# Fitting a Minibinder to an Exposed Strand Edge

An exposed strand edge poses a double chemical problem: its backbone offers hydrogen bonds that demand precise alignment, while the surrounding side chains need a partner of matching shape and polarity. Here the edge belonged to a Thermaceae peptidase propeptide and YPEB domain protein, and the partner was a 68-residue minibinder.

Target sequence: MWVFLPFLLAWSLAQGPPQLTPEQTYTLAAPYLGQATLQQVYKFSYGLKPKERLLVYELRVPGVELWVEAGTRRVVLFRPKGIPKHLAEPHLPFPQVLTLVRNRYGEPWHLELKPKPKERLLVWEAKGSFGEVWLEANTGKEVLRR

Starting binder: MTELEEMKLLMRRIKNGEGNEEMYQRIAEVAKEYARKNKPKPGIMVEDTGMYLDDDGEPVFIIDDDDI

Computed backbone of the complex, before any changes:
Amino acid sequence: MWVFLPFLLAWSLAQGPPQLTPEQTYTLAAPYLGQATLQQVYKFSYGLKPKERLLVYELRVPGVELWVEAGTRRVVLFRPKGIPKHLAEPHLPFPQVLTLVRNRYGEPWHLELKPKPKERLLVWEAKGSFGEVWLEANTGKEVLRR
Amino acid sequence: MTELEEMKLLMRRIKNGEGNEEMYQRIAEVAKEYARKNKPKPGIMVEDTGMYLDDDGEPVFIIDDDDI
């Protein structure tokens, strides 16, 4: 951890892309999600939580955030959360956007429904080896690529 | 039922796959009410609930290997 910056590239290469797909992560998290479905996922993100010193797959469904630890593939943390108001706005469900992202760009390590207030948009924000892409939430039309 | 007892019950039900949006909202309310009344120290687990407050005072629930 404390030698993090000098070895960032080597650590990324040694770790590689995420070992779990969003679907596999959902399957591992499902016992804690009750009847929430993959359609209701509004965030999937793979990365290091530096304060907790954990590499996790984060999932969010309405009302809850769950972490699956990458090394053990176990759910390790459950956070009750408020339901974001932007979930009520029209948007493509998570599995359909995931398919679009995979077909157009590649496997994402991050896919999140996010408001962009300055742009007056709701987007699916995708990140992967392809960089960062914003898709308009309801149509899937590419709004930004960087 | 005390907030402590309710947190334990709700967490057990969530771990058993009985959770839903209403229950997630309820456990958050119960945890926050407990925190308002008892002012537990951030970062320290409240008894055997698995709950602690993060740096922002929000409830977090740890799931250890024995609870899976």

All structures and binding outcomes described here were computed, not measured. Each round made replacements in the template, the best design up to that point, and only improvements were carried forward.

## The paired strand and neighboring helices

Round 1 combined I27V+D55E+I62Y+I63D. Binder I27 lay against target P80, binder D55 formed a salt bridge with target K51, and binder I62 grazed target V76. Binder I63 touched target Y32, V75 and V76, sharing a backbone hydrogen bond with the last. This form was predicted to grip the target far less tightly. No reliable bound arrangement emerged. Placing aspartate in a nonpolar patch was a plausible cause, though not an isolated one.

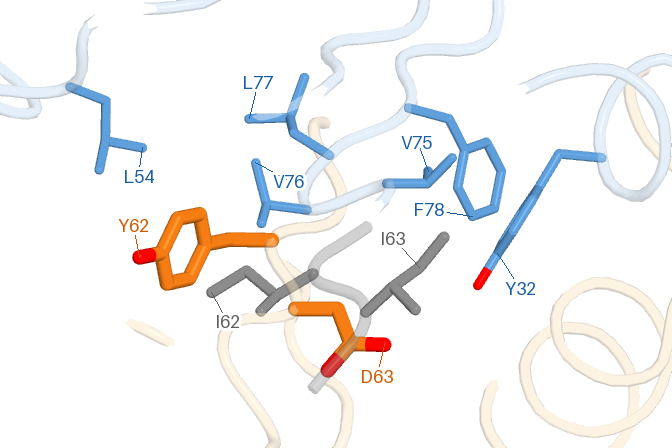
I63D and I62Y near target Y32, V75 and V76, with old side chains gray, new ones orange and target residues blue. Throughout, dashed lines are the polar contacts of just the one model drawn; the text goes by what most predictions agree on, which may be fewer bonds.

Round 2 tried I14F+F61M. Binder I14, in helix 1, touched target F78. Binder F61, in strand 2, paired with the backbone of target F78 and rested against it and target P80. The predicted result was a large loss of binding. The model could not place the binder with confidence; crowding at position 14 or removal of the ring at 61 may have been responsible.

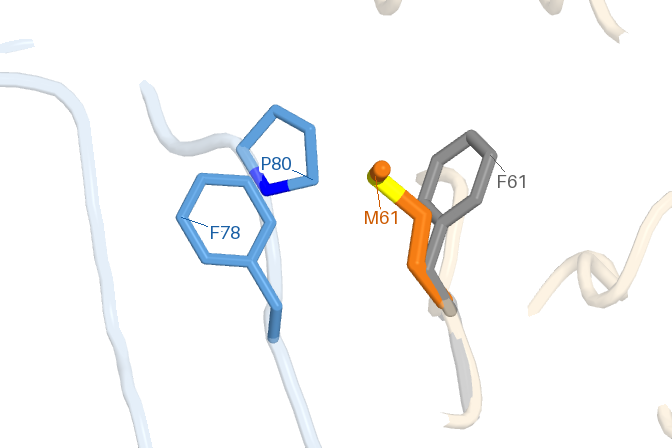
F61M beside target F78 and P80.

Round 3 introduced Y24I+P59Y+I62W+I63F. Binder Y24, in helix 2, hydrogen-bonded to the backbone of target Y32 and L33 and touched target G63, V64 and F78. Binder P59 skimmed target R79 and P80, while binder I62 and I63 lay by target V76. The set was a large computed loss for binding. Its docking was uncertain, perhaps because the added aromatic bulk disturbed strand pairing.

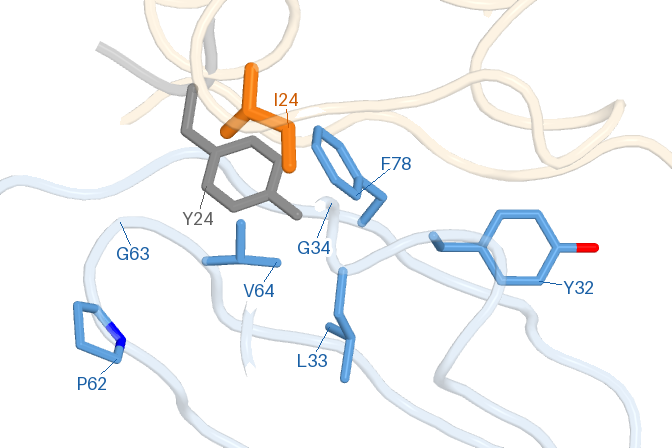
Y24I among target Y32, L33, V64 and F78.

Round 4 made E21H in helix 2, where the glutamate touched target P62. Predicted binding increased, and this became the template. Histidine met target I83 instead, while binder Y24 lost its hydrogen bond to target L33. A largely neutral ring may have suited these nonpolar surroundings better than a carboxylate.

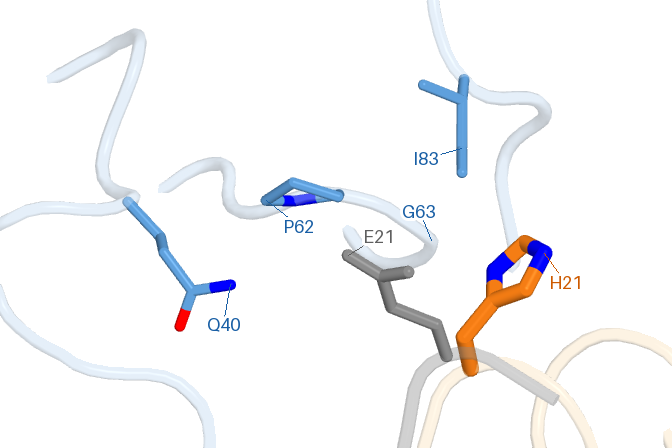
E21H near target P62 and I83.

Round 5 tested Y24H+I63V+D64H+I68D. Binder Y24 now contacted target Y32, V64 and F78, and binder I63 contacted target Y32, V75, V76 and F78. Binder loop residues D64 and I68 had no lasting partners. According to the prediction, the binder became worse at holding the target. Binder H24 and V63 preserved the hydrogen bonds and reached target L33 and L77, respectively, so the contacts offered no clear explanation.

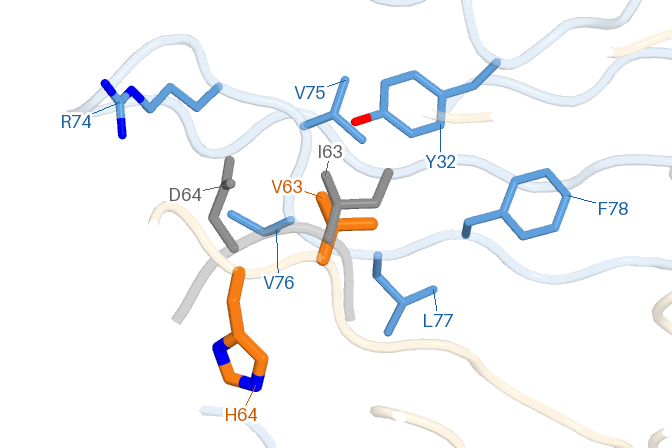
I63V and D64H near target Y32, R74 and V76.

Round 6 made I14N, replacing an isoleucine that leaned on target F78. The N14 form was expected to grip far less tightly. Asparagine still touched target F78 and hydrogen-bonded to the backbone of target Y32. Binder Y24 switched its bond from that residue to target L33, and binder G19 gained a backbone bond to target Q35. The new bonds probably failed to repay the cost of stripping water from an amide.

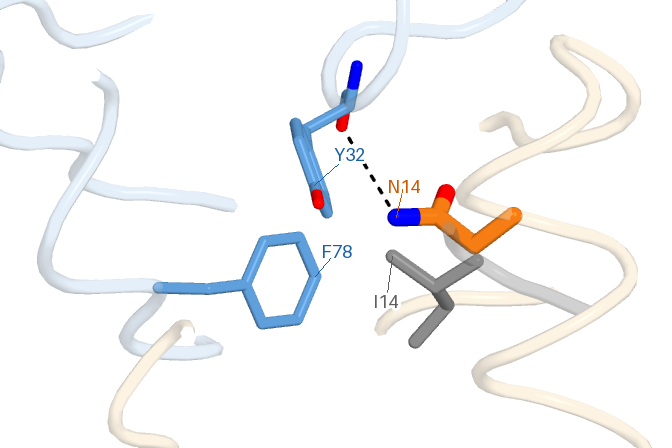
I14N beside target Y32 and F78.

Round 7 paired H21E+Y52S. Binder H21 touched target I83, and binder Y52, in strand 1, brushed target E52, L77 and R79. The modelled result was a large loss of binding. Glutamate retained the contact with target I83, but serine found no steady partner. Undoing round 4 seemed insufficient for so large a drop, suggesting that the tyrosine mattered, possibly by supporting the binder's sheet.

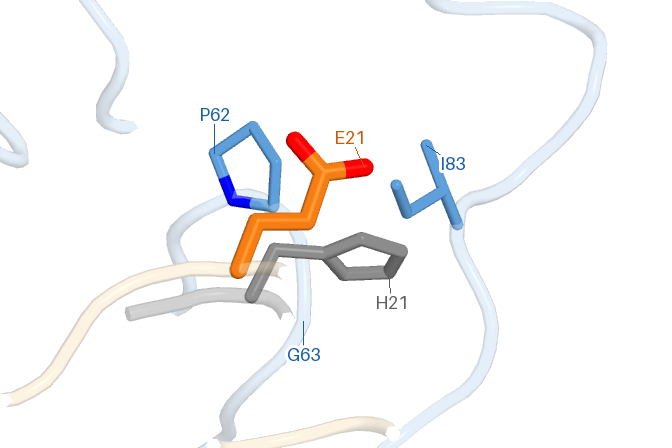
H21E near target P62 and I83.

Round 8 applied D55Q+F61A to the binder's salt bridge with target K51 and its ring against target F78 and P80. The pair was a heavy loss for predicted binding. No dependable complex was obtained. Glutamine lacks the charge and alanine lacks the ring, so either could have contributed.

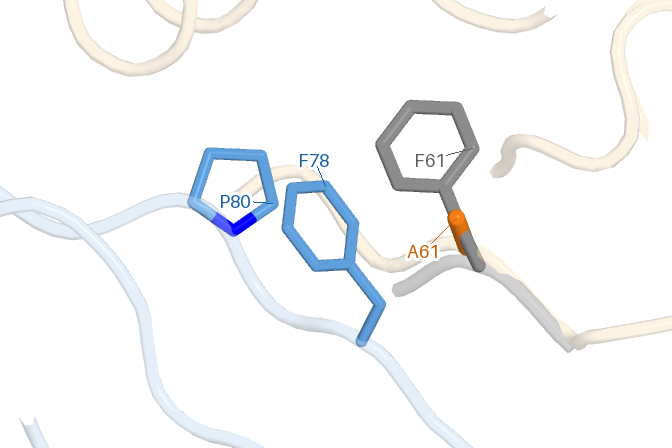
F61A beside target F78 and P80.

## The supporting framework and the nonpolar face

Round 9 combined H21E+M23I in helix 2. Binder H21 lay against target I83, while binder M23 had no persistent target contact. The prediction made this binder better at holding the target, and it became the template. Binder E21 touched target I83, and binder I23 stayed out of the interface. With position 21 restored, M23I was the only difference from the start and so earned the credit. The contacts did not explain it, though altered packing within the binder was possible.

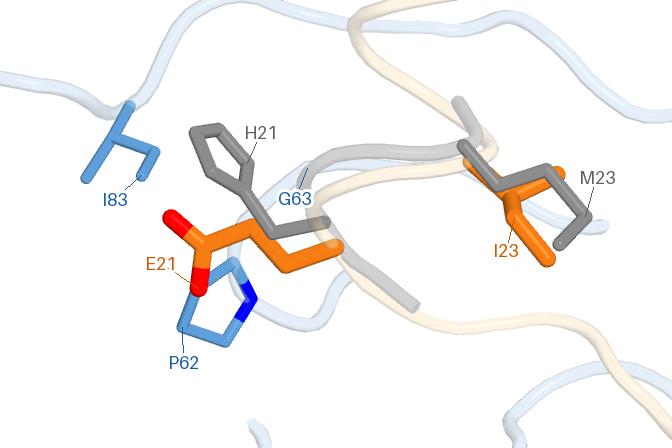
H21E and M23I, with target P62, G63 and I83.

Round 10 placed E47P in a binder loop that did not engage the target. The P47 form was predicted to grip less tightly. Proline also made no steady contact, but binder I27 lost its hold on target F78. Restricting the loop's backbone may have shifted the fold.

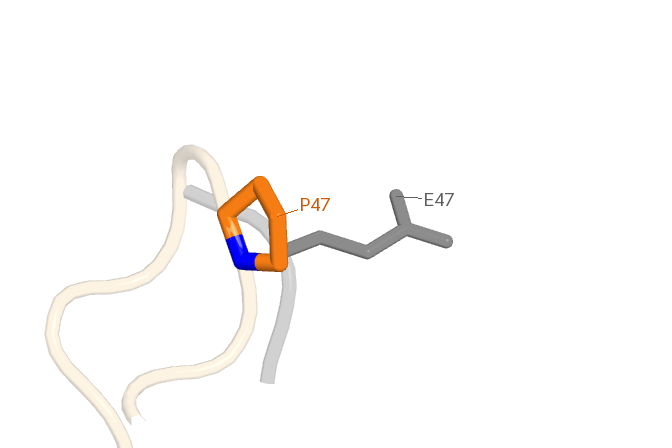
E47P, with no target residue close enough to draw.

Round 11 tried I27L+D65E. Binder I27 touched target F78, and binder loop residue D65 touched target R74. The computed result was a large loss of binding. Both contacts survived, and glutamate added a salt bridge to target R74, leaving the decline unexplained. Leucine's different branching may have fitted poorly.

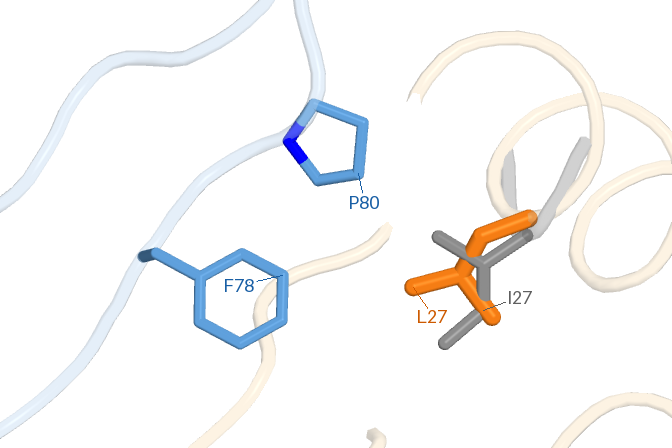
I27L beside target F78 and P80.

Round 12 made I14R+I63M. Both binder isoleucines touched target F78, and the one at 63 also met target Y32, V75 and V76. The pair was a large predicted loss for binding. The binder's placement was unresolved. Arginine may have been too polar for position 14, as asparagine seemed to be, although methionine could have shared the blame.

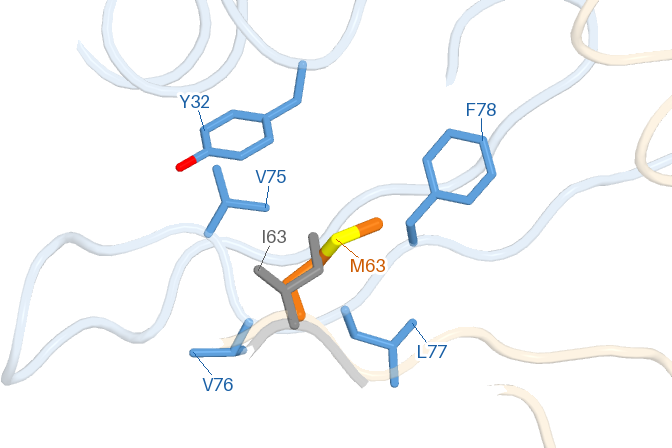
I63M among target Y32, V75, V76 and F78.

Round 13 introduced M11I in helix 1, where methionine reached target F78. Computed binding decreased. Isoleucine made no lasting target contact, and binder I27 also parted from target F78, although binder Y24 and I63 picked up target G63 and L77, respectively. The shorter, branched side chain apparently lacked methionine's reach.

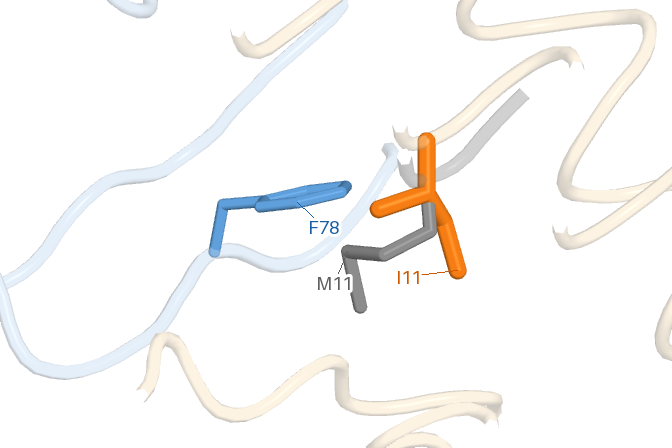
M11I near target F78.

## The sheet and the flanking surface

Round 14 made Y52R, replacing a binder ring that only grazed target E52 and L77. According to the prediction, this left the binder worse at holding the target. Arginine found no stable partner there. Together with round 7, this suggested a structural role for the tyrosine.

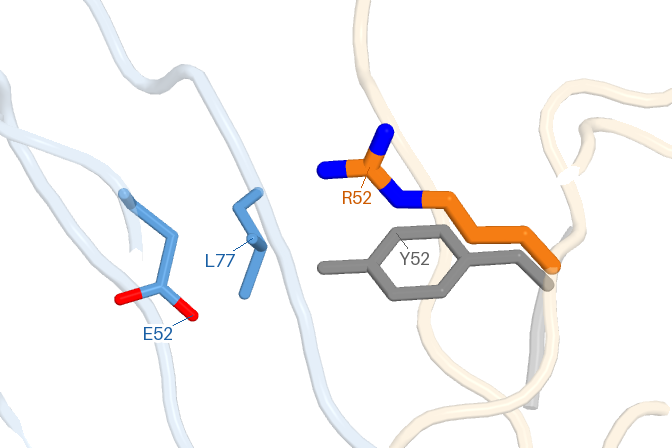
Y52R near target E52 and L77.

Round 15 combined A28P+Y52L+I63V+I68K. Binder A28 sat against target P80, binder Y52 skimmed target E52 and L77, binder I63 occupied the patch around target V75, and binder I68 had no regular partner. This form was expected to grip far less tightly. No trustworthy docking resulted. Proline, which lacks the amide hydrogen needed within a helix, may have distorted helix 2, but it was not tested alone.

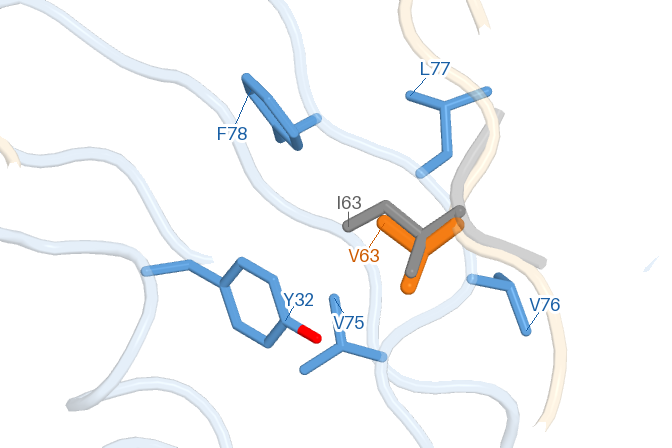
I63V among target Y32, V75, V76 and F78.

Round 16 tested Y24L+Q25W+I62W+I63L. Binder Y24 bonded to target Y32 and touched target V64 and F78; binder Q25 brushed target I83. Binder I62 met target L77, and binder I63 held its usual patch. The predicted result was a large loss of binding. Binder L24 kept only target F78, binder L63 lost target Y32, and neither binder W25 nor E21 held target I83. Binder W62 added target L54, but the thinner packing elsewhere probably outweighed it.

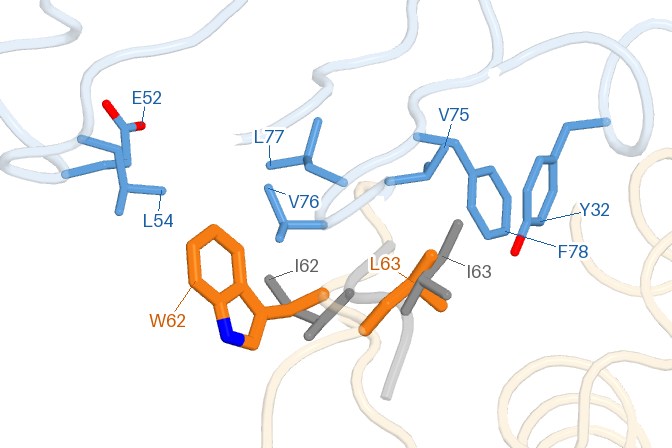
I63L and I62W near target Y32, L54, V76 and L77.

Round 17 introduced E21M+Y24W+D48E+T49V. Binder E21 touched target I83, binder Y24 contacted target Y32, V64 and F78, and binder loop residues D48 and T49 had no steady target partners. The set was a gain for predicted binding and became the template. Methionine spanned target P62 and I83. Tryptophan gave up the hydrogen bond and target F78 to lie against target L33, V61, G63 and V64, while the loop pair remained unengaged. Broader nonpolar coverage was the likely benefit, though no single replacement could be credited.

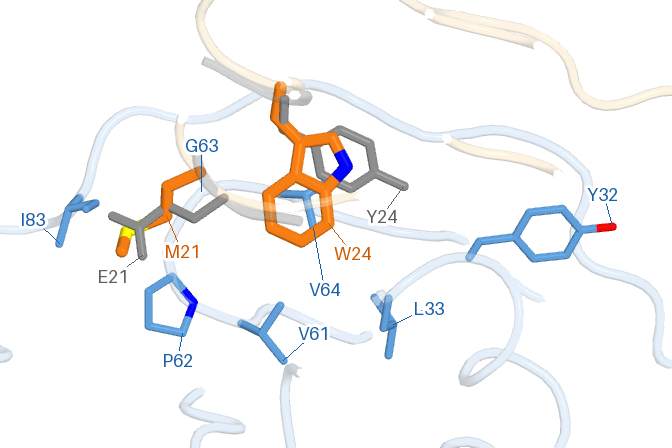
Y24W and E21M among target L33, V61, P62, V64 and I83.

Round 18 made V60T in strand 2, where valine touched target L77 and R79. Predicted binding was essentially unchanged, so the template kept valine. Threonine preserved both contacts, and both it and binder Y52 hydrogen-bonded to target R79. However, binder D54 and D55 lost their respective salt bridges to target R79 and K51. These polar changes may have cancelled out.

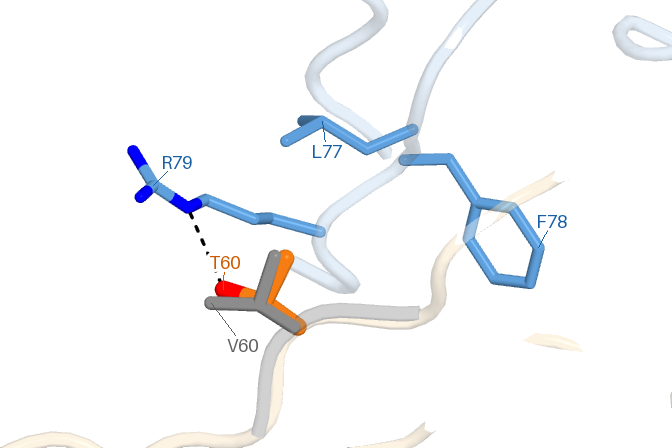
V60T beside target L77, F78 and R79.

## The interface as a whole

The best design came from round 17 and carried E21M+M23I+Y24W+D48E+T49V. It was predicted to bind far better than the start, with a confidently modelled interface.

Final binder: MTELEEMKLLMRRIKNGEGNMEIWQRIAEVAKEYARKNKPKPGIMVEEVGMYLDDDGEPVFIIDDDDI

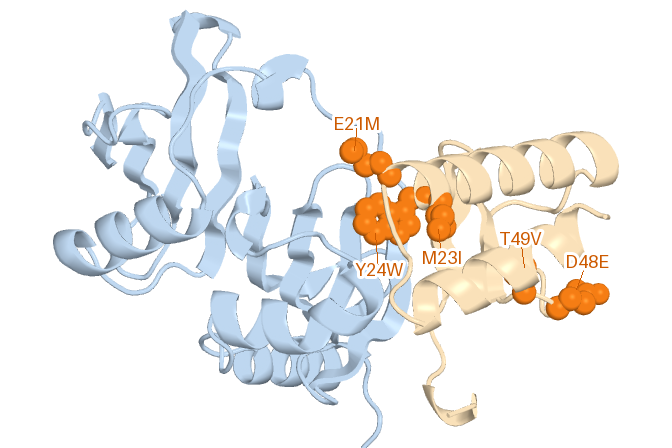
The final complex, with the target pale blue, the binder pale orange and side chains that differ from the start as orange spheres.

The predictions favored a binder that enclosed target F78 in nonpolar side chains: a long methionine at 11, phenylalanine at 61 and isoleucines at 14, 27 and 63. Binder positions 61 and 63 also paired with the target's backbone. Alongside, methionine at 21 and tryptophan at 24 were favored as part of a set, covering the surface around target P62 and V64. The best binder kept a small alanine at 28 against target P80 and aspartates at 54 and 55 opposite positive target charges, while position 60 accepted valine or threonine. Binder I23 and Y52 appeared to help indirectly.

The predictions disfavored polar residues at binder position 14, shortening 11 to isoleucine, removing the ring at 52 and placing proline at 47. Every combination that altered 27, 61 or 63 also fared worse, although none isolated those positions. Extra hydrogen bonds and salt bridges did not by themselves raise predicted binding, which appeared to depend more on well-fitted nonpolar packing around the paired strand.